# A nanobody against bacterial N5-carboxyaminoimidazole ribonucleotide mutase

The nanobody covered a largely helical surface of bacterial N5-carboxyaminoimidazole ribonucleotide mutase, where aromatic and aliphatic side chains lay among lysines and acidic residues, next to a short polar loop. All structures and changes in binding described here came from computation, and none was measured.

Target sequence: MTNSTTDVAIIMGSDSDLPIVEAAFSILDSFDVNYTKNVMSAHRTPHEVMELIKTSENNGCKVFIAAAGMAAHLAGAVAAHSTRPVIGIPIESGGMGGIDSLLSTAMMPPGVPVATVAVGKAGAKNSAILAVQILATSNADLAQKLLDYKSNMRDEVLKKDTALNS

Starting nanobody (VHH): QVQLVESGGGLVQAGGSLRLSCVVSGSVIIIFRLGWYRQAPGKQRELVAAIRGKRKTEYVDSVKGRFTISKDNAKKTVYLQMNSLKPEDTADYFCNLEDFMNDDIDVWGQGTQVTVSS

Here is the predicted structure of the unmutated complex.
């Protein structure tokens, strides 16, 4: 078997982002969602980013997740060259606490959106959940898994509430 | 509250097989990393196998090709199929559940003893 359909393509701007972005892999694995992962730079490998977008769409990609730090351009570059939804994870990697990557990811011009999540690991986790939510609009098995996930979260909070008062 | 109950341990001759089961109560096992660890007398507890979703597995090198982890979401059960058992596999085997969304939740079962005689 040499070809597989992948629903999510994850692109990170540096291999140093891997410890943060791995949280997204774990979430997608738990939902049994197929994904690809690549290191690409919008500034250093712009041609390869475009080829990756094209290849990913040809292989069935429905959602892109792009992570980058500093003056983060990667998510915007993907959004400019694809009609698929793009989720941007701003990475903290400079002296700005991630505000630079947050603003450069989120502040897209009208017509070319990037769905921007929180800075860092929390954002990586939520990018994966959001990707699953997008897929679940046309996948009943994933929709049910999300309902079960929400039910489990509710139950765990209520158990903590009970424990607090015992 | 999440609880883990292991079963299936016992005494087996070298080369034999055992299947361990771990029943998860109080949660849906879709989001969590489920795993088996083992601890031989006087040794530290070590990872044996773990699974996320239906297909994402990891194994310690010494058991690759011999052990298989799987889960059944309907039964809320994770399994460890242990084939070609060796005396060095003798240990207490523990089921573990780790929450991906909240890094400080870590649940352990009471363990089940596996003894492999030569």
């Amino acid at each position: 078997m040499t070809n597989s359909t992948t629903d999510v393509a994850i692109i990170m701007g540096s291999d140093s982002d891997l410890p943060i972005v791995e949280a997204a892999f774990s979430i997608l694995d738990s939902f049994d969602v197929n994904y690809t992962k690549n290191v690409m730079s919008a500034h250093r490998t712009p041609h390869e980013v475009m080829e990756l977008i094209k290849t990913s769409e040809n292989n069935g990609c429905k959602v892109f997740i792009a992570a980058a730090g500093m003056a983060a351009h990667l998510a915007g570059a993907v959004a400019a060259h694809s009609t698929r939804p793009v989720i941007g994870i701003p990475i903290e990697s400079g002296g700005m606490g991630g505000i630079d990557s947050l603003l450069s990811t989120a502040m897209m011009p009208p017509g070319v959106p990037v769905a921007t999540v929180a800075v860092g690991k929390a954002g990586a986790k939520n990018s994966a959940i959001l990707a699953v939510q997008i897929l679940a609009t046309s996948n009943a098995d994933l929709a049910q898994k999300l309902l079960d996930y929400k039910s489990n979260m509710r139950d765990e909070v209520l158990k903590k509430d009970t424990a607090l008062n015992s | 509250q999440v609880q883990l109950v292991e079963s299936g341990g016992g005494l087996v001759q070298a080369g034999g097989s055992l299947r361990l089961s771990c029943v998860v109560s109080g949660s849906v096992i879709i989001i969590f990393r489920l795993g088996w660890y083992r601890q031989a007398p006087g040794k530290q507890r070590e990872l044996v196998a773990a699974i996320r979703g239906k297909r994402k597995t990891e194994y310690v090198d010494s058991v690759k090709g011999r052990f298989t982890i799987s889960k059944d979401n309907a039964k809320k059960t994770v399994y460890l199929q242990m084939n070609s058992l060796k005396p060095e596999d003798t240990a207490d085997y523990f089921c573990n559940l780790e929450d991906f969304m909240n890094d400080d939740i870590d649940v352990w079962g009471q363990g089940t003893q596996v003894t492999v005689s030569s």

Numbering runs sequentially along each chain and follows no antibody scheme. A script chose the mutations, all in the binder. Each variant was built on and compared with the incumbent, the leading design at that point.

## CDR2 facing target Asp29 and Asn34

Binding was evaluated for p.Arg52Gly, which was predicted to hurt it. Binder Arg52 had formed a salt bridge with target Asp29, and with glycine the complex could not be modelled reliably. Removing the whole side chain left open whether its charge or its bulk had mattered.

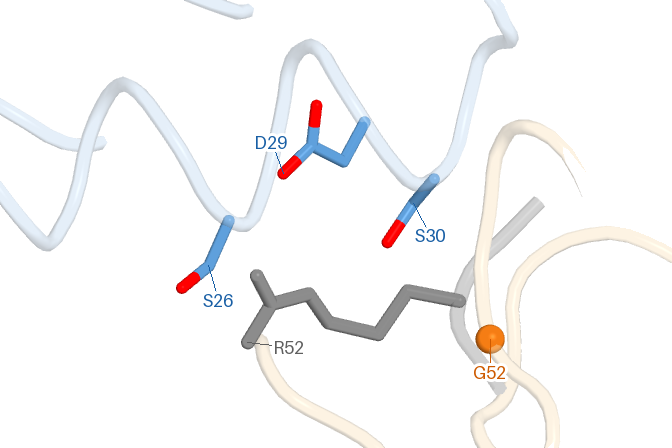
The p.Arg52Gly site near target Ser26, Asp29 and Ser30, with the old side chain in gray, the new in orange and target residues in blue, as in all close-ups. Each close-up shows one of several predicted models, with close polar atoms joined by dashes; the text goes by what most predictions agree on, which may be fewer bonds.

Bearing the p.Arg55Ser substitution, the binder was predicted to bind less strongly. Its Arg55 had hydrogen-bonded to target Asn34, a partner that serine was perhaps too short to reach, although the variant's placement was too uncertain to tell. The starting design remained the incumbent.

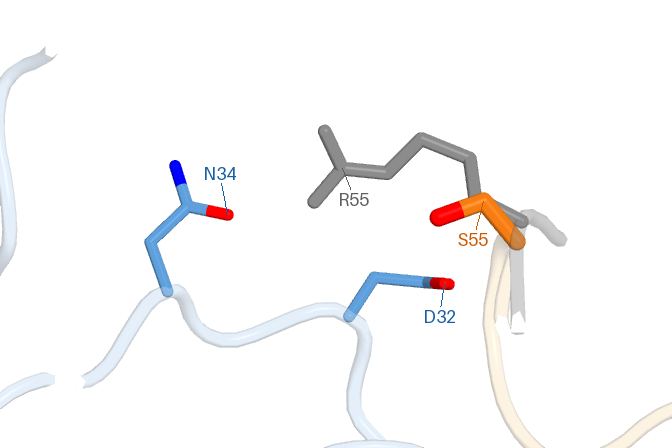
The p.Arg55Ser variant overlaid on the incumbent's pose, with target Asp32 and Asn34.

## The aromatic patch and the polar loop

Next came p.Ile31Thr, which helped predicted binding and became the incumbent. Binder Ile31 had rested against target Phe31 and Tyr149, whereas threonine kept only Tyr149. The smaller residue may have let CDR1 settle differently: binder Ile29 now met target Tyr149 and Asn152, and binder Ile30 traded target Asp148 for Phe31. The gain came despite the loss of binder Arg52's salt bridge to target Asp29.

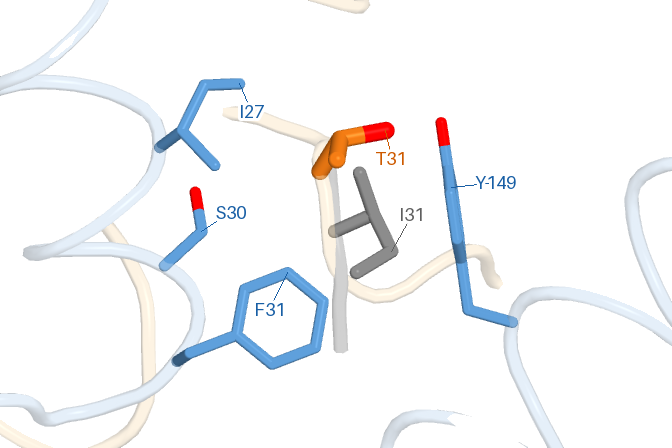
The p.Ile31Thr site with target Ile27, Ser30, Phe31 and Tyr149.

The p.Lys54Ser variant probably bound better, according to the model, and was carried forward. Binder Lys54 had leaned on target Asp32 and hydrogen-bonded to it through the backbone. Serine kept that bond and added one from its hydroxyl, a good short-range partner for a carboxylate. Binder Arg55 also came to lie against target Asp32 and bond to its backbone.

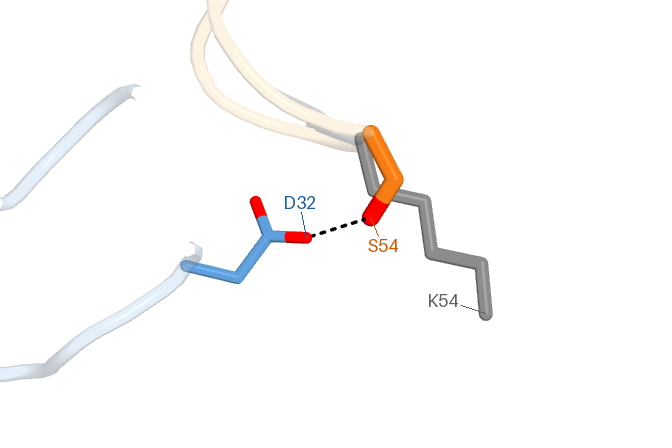
The p.Lys54Ser site with target Asp32.

With p.Arg55Leu, predicted binding went down. Binder Arg55 had lain along target Asp32, hydrogen-bonding to its backbone and to Asn34, while leucine only grazed Asp32. A new salt bridge from binder Asp103 to target Lys121 did not compensate. Together with the serine result, this suggested that the position needed both reach and hydrogen-bond donors.

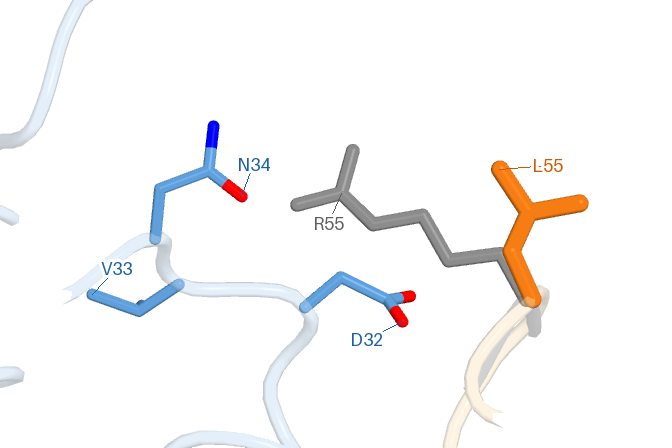
The p.Arg55Leu site with target Asp32, Val33 and Asn34.

The computed effect of p.Ile30Leu on binding was detrimental. Binder Ile30 had nestled among target Ser30, Phe31, Lys145 and Tyr149. Leucine kept the aromatic contacts and made a backbone hydrogen bond to Ser30, but lost Lys145. Binder Ile29 also left target Tyr149 and Asn152, though binder Arg55 gained a salt bridge to target Asp32. Since the two residues are isomers, shape was the likely cause.

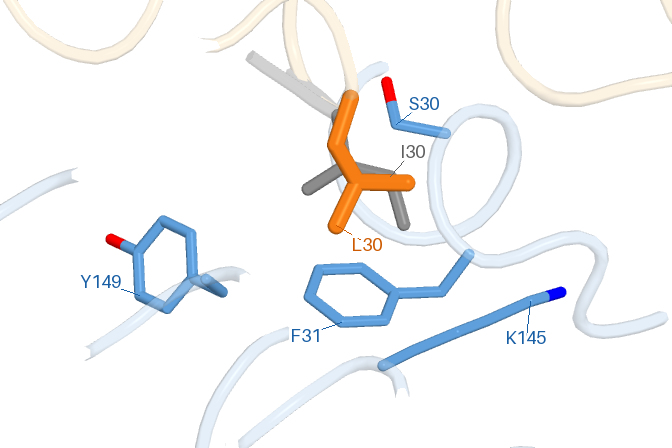
The p.Ile30Leu site with target Ser30, Phe31, Lys145 and Tyr149.

## Around the charged residues

Binding was evaluated for p.Arg52Gly/p.Ser54Tyr, which hurt it severely in the prediction. In the incumbent, binder Arg52 lay against target Ser26 and Asp29, and binder Ser54 hydrogen-bonded to target Asp32. The variant gave no dependable model of the complex. Glycine had already been unfavorable on an earlier background and tyrosine may have crowded the loop, but their shares could not be separated.

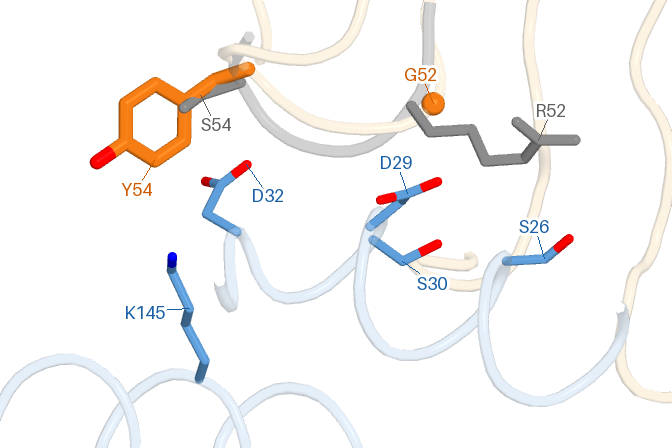
The p.Arg52Gly/p.Ser54Tyr variant overlaid on the incumbent's pose, with target Ser26, Asp29, Ser30, Asp32 and Lys145.

Carrying p.Asp103Arg, the binder was expected to bind with essentially unchanged strength. Its Asp103 had formed a salt bridge with target Lys125. Arginine found no lasting partner, while binder Phe100 picked up target Ala23. The bridge was apparently worth little, as is common for ion pairs exposed to water, and the incumbent kept its aspartate.

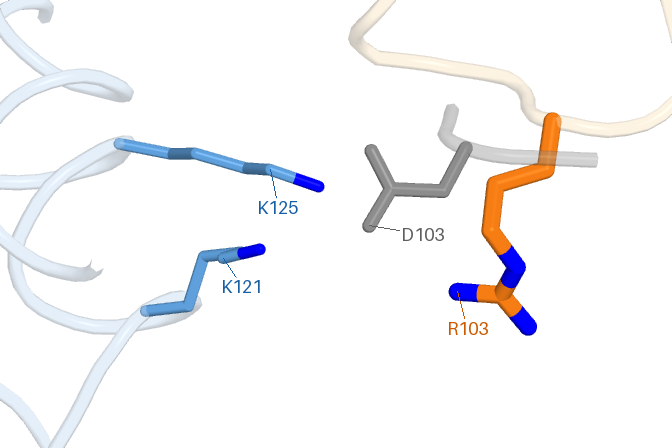
The p.Asp103Arg site with target Lys121 and Lys125.

The next mutation, p.Thr31Lys, hurt modelled binding. Like threonine, lysine touched target Tyr149, and it added a salt bridge to Glu156. Binder Ser27 and Phe100 gained contacts with target Asn152 and Ser30, respectively. However, binder Asp99 came close to the like-charged target Glu156, binder Ile29 left target Tyr149, and binder Phe100 lost its backbone hydrogen bond to target Lys125. These shifts plausibly cost more than the ion pair returned.

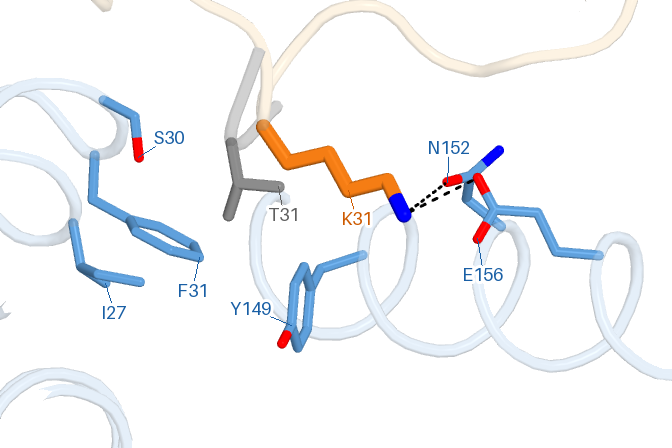
The p.Thr31Lys site with target Ile27, Ser30, Phe31, Tyr149, Asn152 and Glu156.

The p.Arg52Ile variant was predicted to bind better and became the incumbent. Binder Arg52, by then without its salt bridge, had simply rested against target Ser26 and Asp29. Isoleucine kept the Asp29 contact, and binder Asp103 gained a salt bridge to target Lys121. A compact, less flexible side chain seemed to supply the bulk that glycine lacked, with no need for a charge.

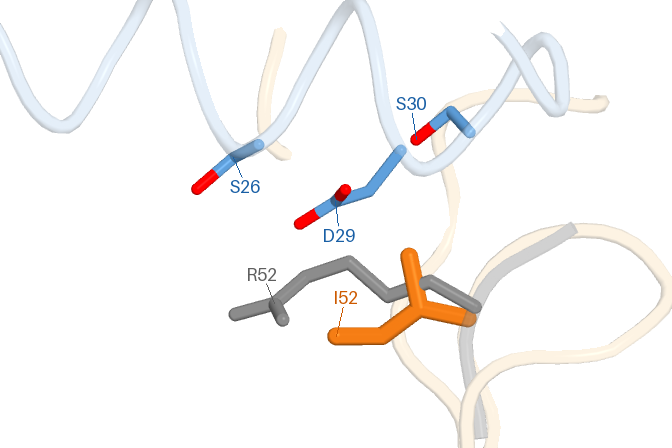
The p.Arg52Ile site with target Ser26, Asp29 and Ser30.

## Hydrophobic side chains against the helices

Computed binding fell with p.Ile30Phe. Where binder Ile30 had touched target Ser30, Phe31, Lys145 and Tyr149, the ring met Lys145, Asp148 and Tyr149. It presumably did not fit the space beside target Ser30 and Phe31 and lay toward more polar surroundings.

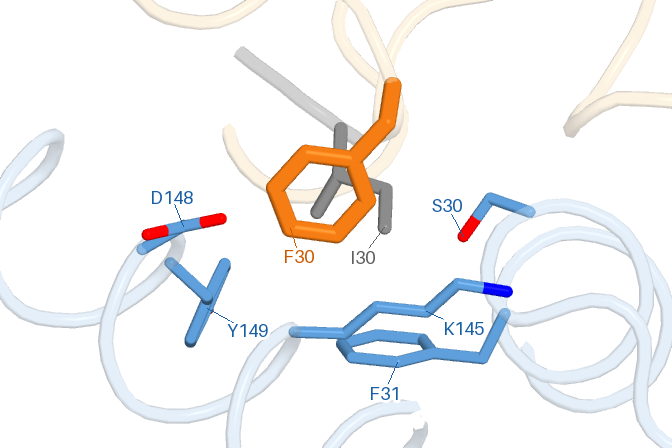
The p.Ile30Phe site with target Ser30, Phe31, Lys145, Asp148 and Tyr149.

The effect of p.Ile30Val on predicted binding was detrimental. Valine kept target Phe31 and Tyr149 and touched Asp148, but lost Ser30 and Lys145. New contacts from binder Ser27 to target Asn152 and from binder Thr31 to target Phe31 did not offset this. With smaller, larger and isomeric replacements all faring worse, the site appeared to suit isoleucine's particular shape.

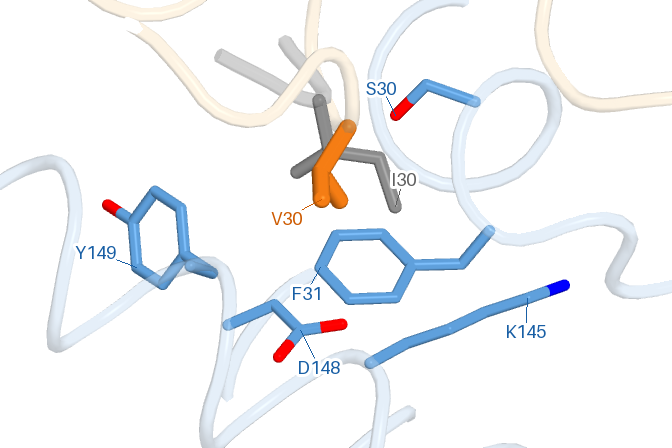
The p.Ile30Val site with target Ser30, Phe31, Lys145, Asp148 and Tyr149.

Binding was evaluated for p.Ile52Phe, which was predicted to hurt it greatly. Phenylalanine touched target Asp29 as isoleucine had, so the local contact did not explain the drop. In CDR3, binder Met101 lost its backbone hydrogen bond to target Lys125 and binder Asp103 its salt bridge to target Lys121, while CDR1's Thr31 gained target Phe31. The rigid ring may have shifted the whole binder.

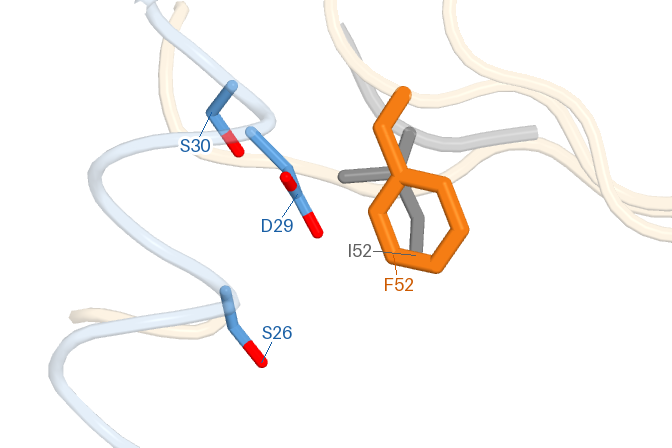
The p.Ile52Phe site with target Ser26, Asp29 and Ser30.

## The CDR2 turn and the neighboring CDRs

Bearing p.Gly53Glu, the binder was predicted to bind far less strongly. Its Gly53 had just brushed target Asp29, Ser30 and Asp32, and the variant could not be placed with any certainty. Glutamate would bring bulk and negative charge close to those aspartates, and might also strain a turn that relied on glycine's flexibility.

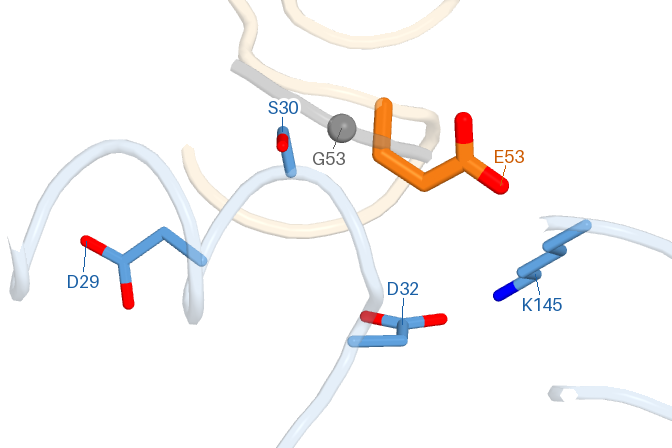
The p.Gly53Glu site with target Asp29, Ser30, Asp32 and Lys145.

Then came p.Ser54Thr, which left modelled binding about where it was. Threonine preserved serine's backbone and side-chain hydrogen bonds to target Asp32 and added some packing against it. The shared hydroxyl seemed to be what counted, and serine stayed in the incumbent.

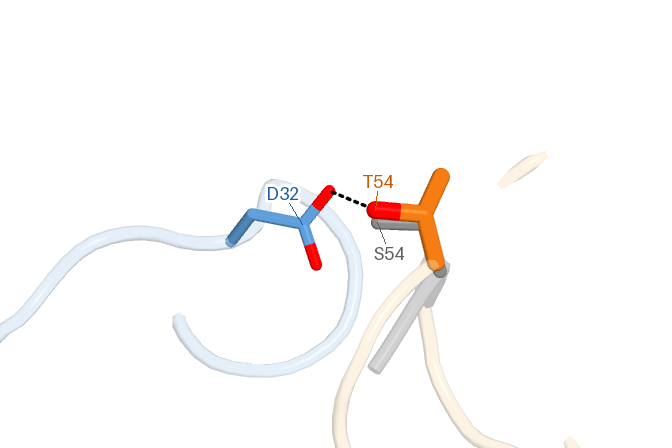
The p.Ser54Thr site with target Asp32.

The p.Gly53Ile/p.Phe100Tyr variant probably bound far worse, judging by the prediction. Binder Gly53 had sat close to the target's Asp29, Ser30 and Asp32, while binder Phe100 touched target Ser26 and made a backbone hydrogen bond to Lys125. No reliable complex emerged. Crowding at binder position 53 would fit the glutamate result, but neither mutation was tried alone.

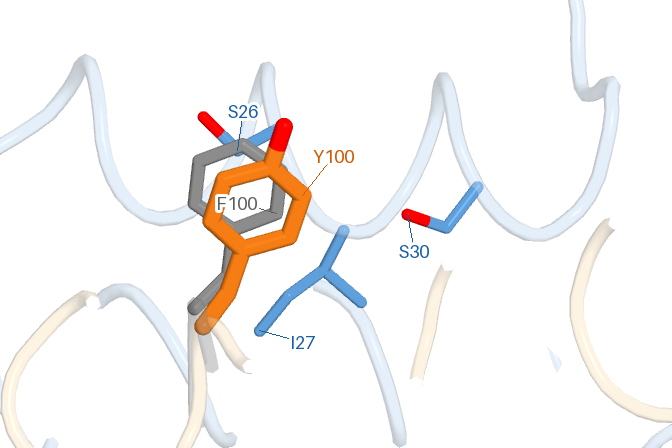
The p.Phe100Tyr site of the double variant, with target Ser26, Ile27 and Ser30.

With p.Ser54Lys, expected binding went down. Restoring the original lysine kept the backbone hydrogen bond to target Asp32 but replaced the hydroxyl's bond with simple packing. Despite the opposite charges, no salt bridge appeared, which supported the idea that a short hydroxyl-bearing residue suited this spot.

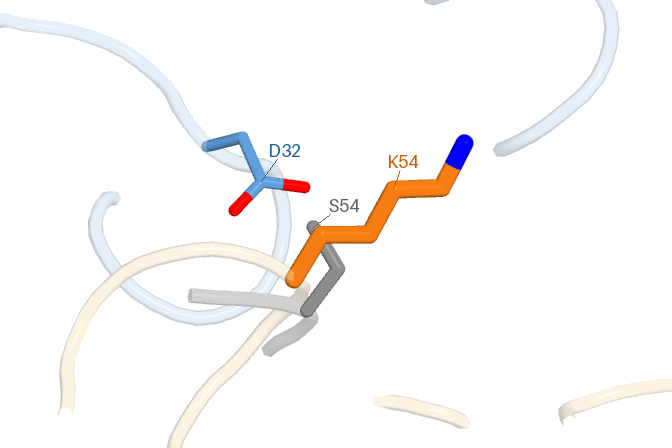
The p.Ser54Lys site with target Asp32.

The predicted effect of p.Ile29Phe/p.Phe100Leu on binding was favorable, and both mutations were kept. Binder Phe29 retained isoleucine's contacts with target Tyr149, Asn152 and Glu156 and also reached Met153, whose thioether is a good partner for an aromatic ring. Binder Leu100 still touched target Ser26 but lacked phenylalanine's backbone hydrogen bond to Lys125. Broader CDR1 packing was a plausible explanation, though either mutation could have been responsible.

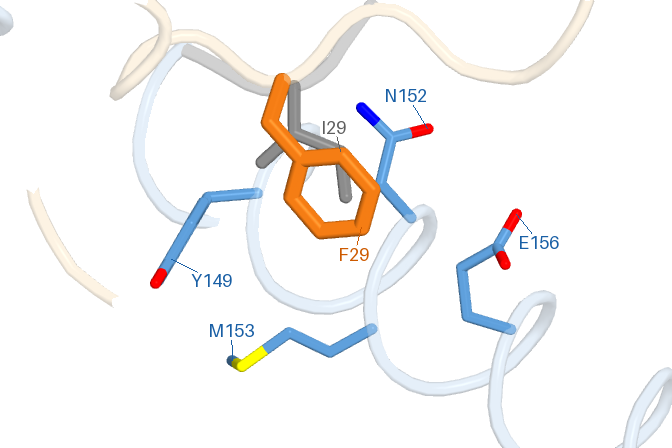
The p.Ile29Phe site of the double variant, with target Tyr149, Asn152, Met153 and Glu156.

## The assembled interface

The best design overall carried p.Ile29Phe/p.Ile31Thr/p.Arg52Ile/p.Lys54Ser/p.Phe100Leu. It was predicted to bind far better than the starting nanobody, and its interface was modelled with confidence.

Final sequence: QVQLVESGGGLVQAGGSLRLSCVVSGSVFITFRLGWYRQAPGKQRELVAAIIGSRKTEYVDSVKGRFTISKDNAKKTVYLQMNSLKPEDTADYFCNLEDLMNDDIDVWGQGTQVTVSS

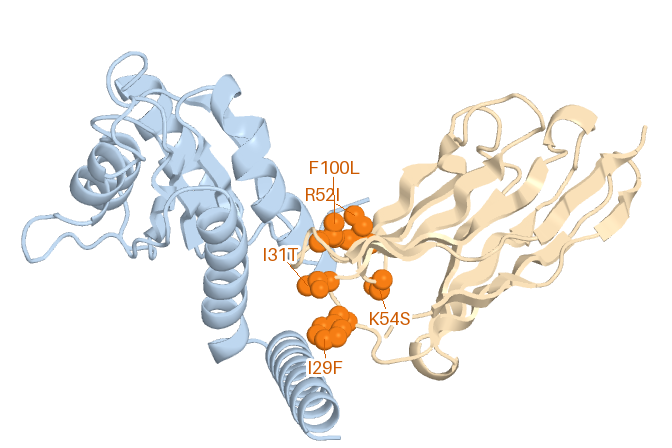
The whole final complex, with the target in pale blue, the binder in pale orange and side chains that differ from the start as orange spheres.

## What the target wants from a binder

The predictions favored close-fitting CDR1 side chains around target Phe31 and Tyr149: isoleucine at binder position 30, and the small threonine over isoleucine or lysine at 31. Phenylalanine at 29, reaching target Met153, was favored in combination with leucine at 100. Binder Ser27 and the Val28 backbone, neither of them varied, added hydrogen bonds to target Glu156 and Asn152, respectively.

In CDR2, they favored isoleucine at 52 against target Asp29 and Ser30, glycine at 53, serine or threonine at 54 for target Asp32, and arginine at 55 to reach Asn34 and the Asp32 backbone. Binder Lys56 paired with target Asp29, and in CDR3 Met101 lay against target Ile27, Lys125 and Ile129, but neither position was varied. Binder Asp103 bridged target Lys121 and Lys125 in the final model, although it had tolerated charge reversal earlier.

The predictions argued against leucine, valine or phenylalanine at binder position 30, glycine or phenylalanine at 52, glutamate and probably other bulky residues at 53, lysine at 54, and serine or leucine at 55. On this surface, they favored shape fit and well-placed hydrogen bonds over simply adding complementary charges.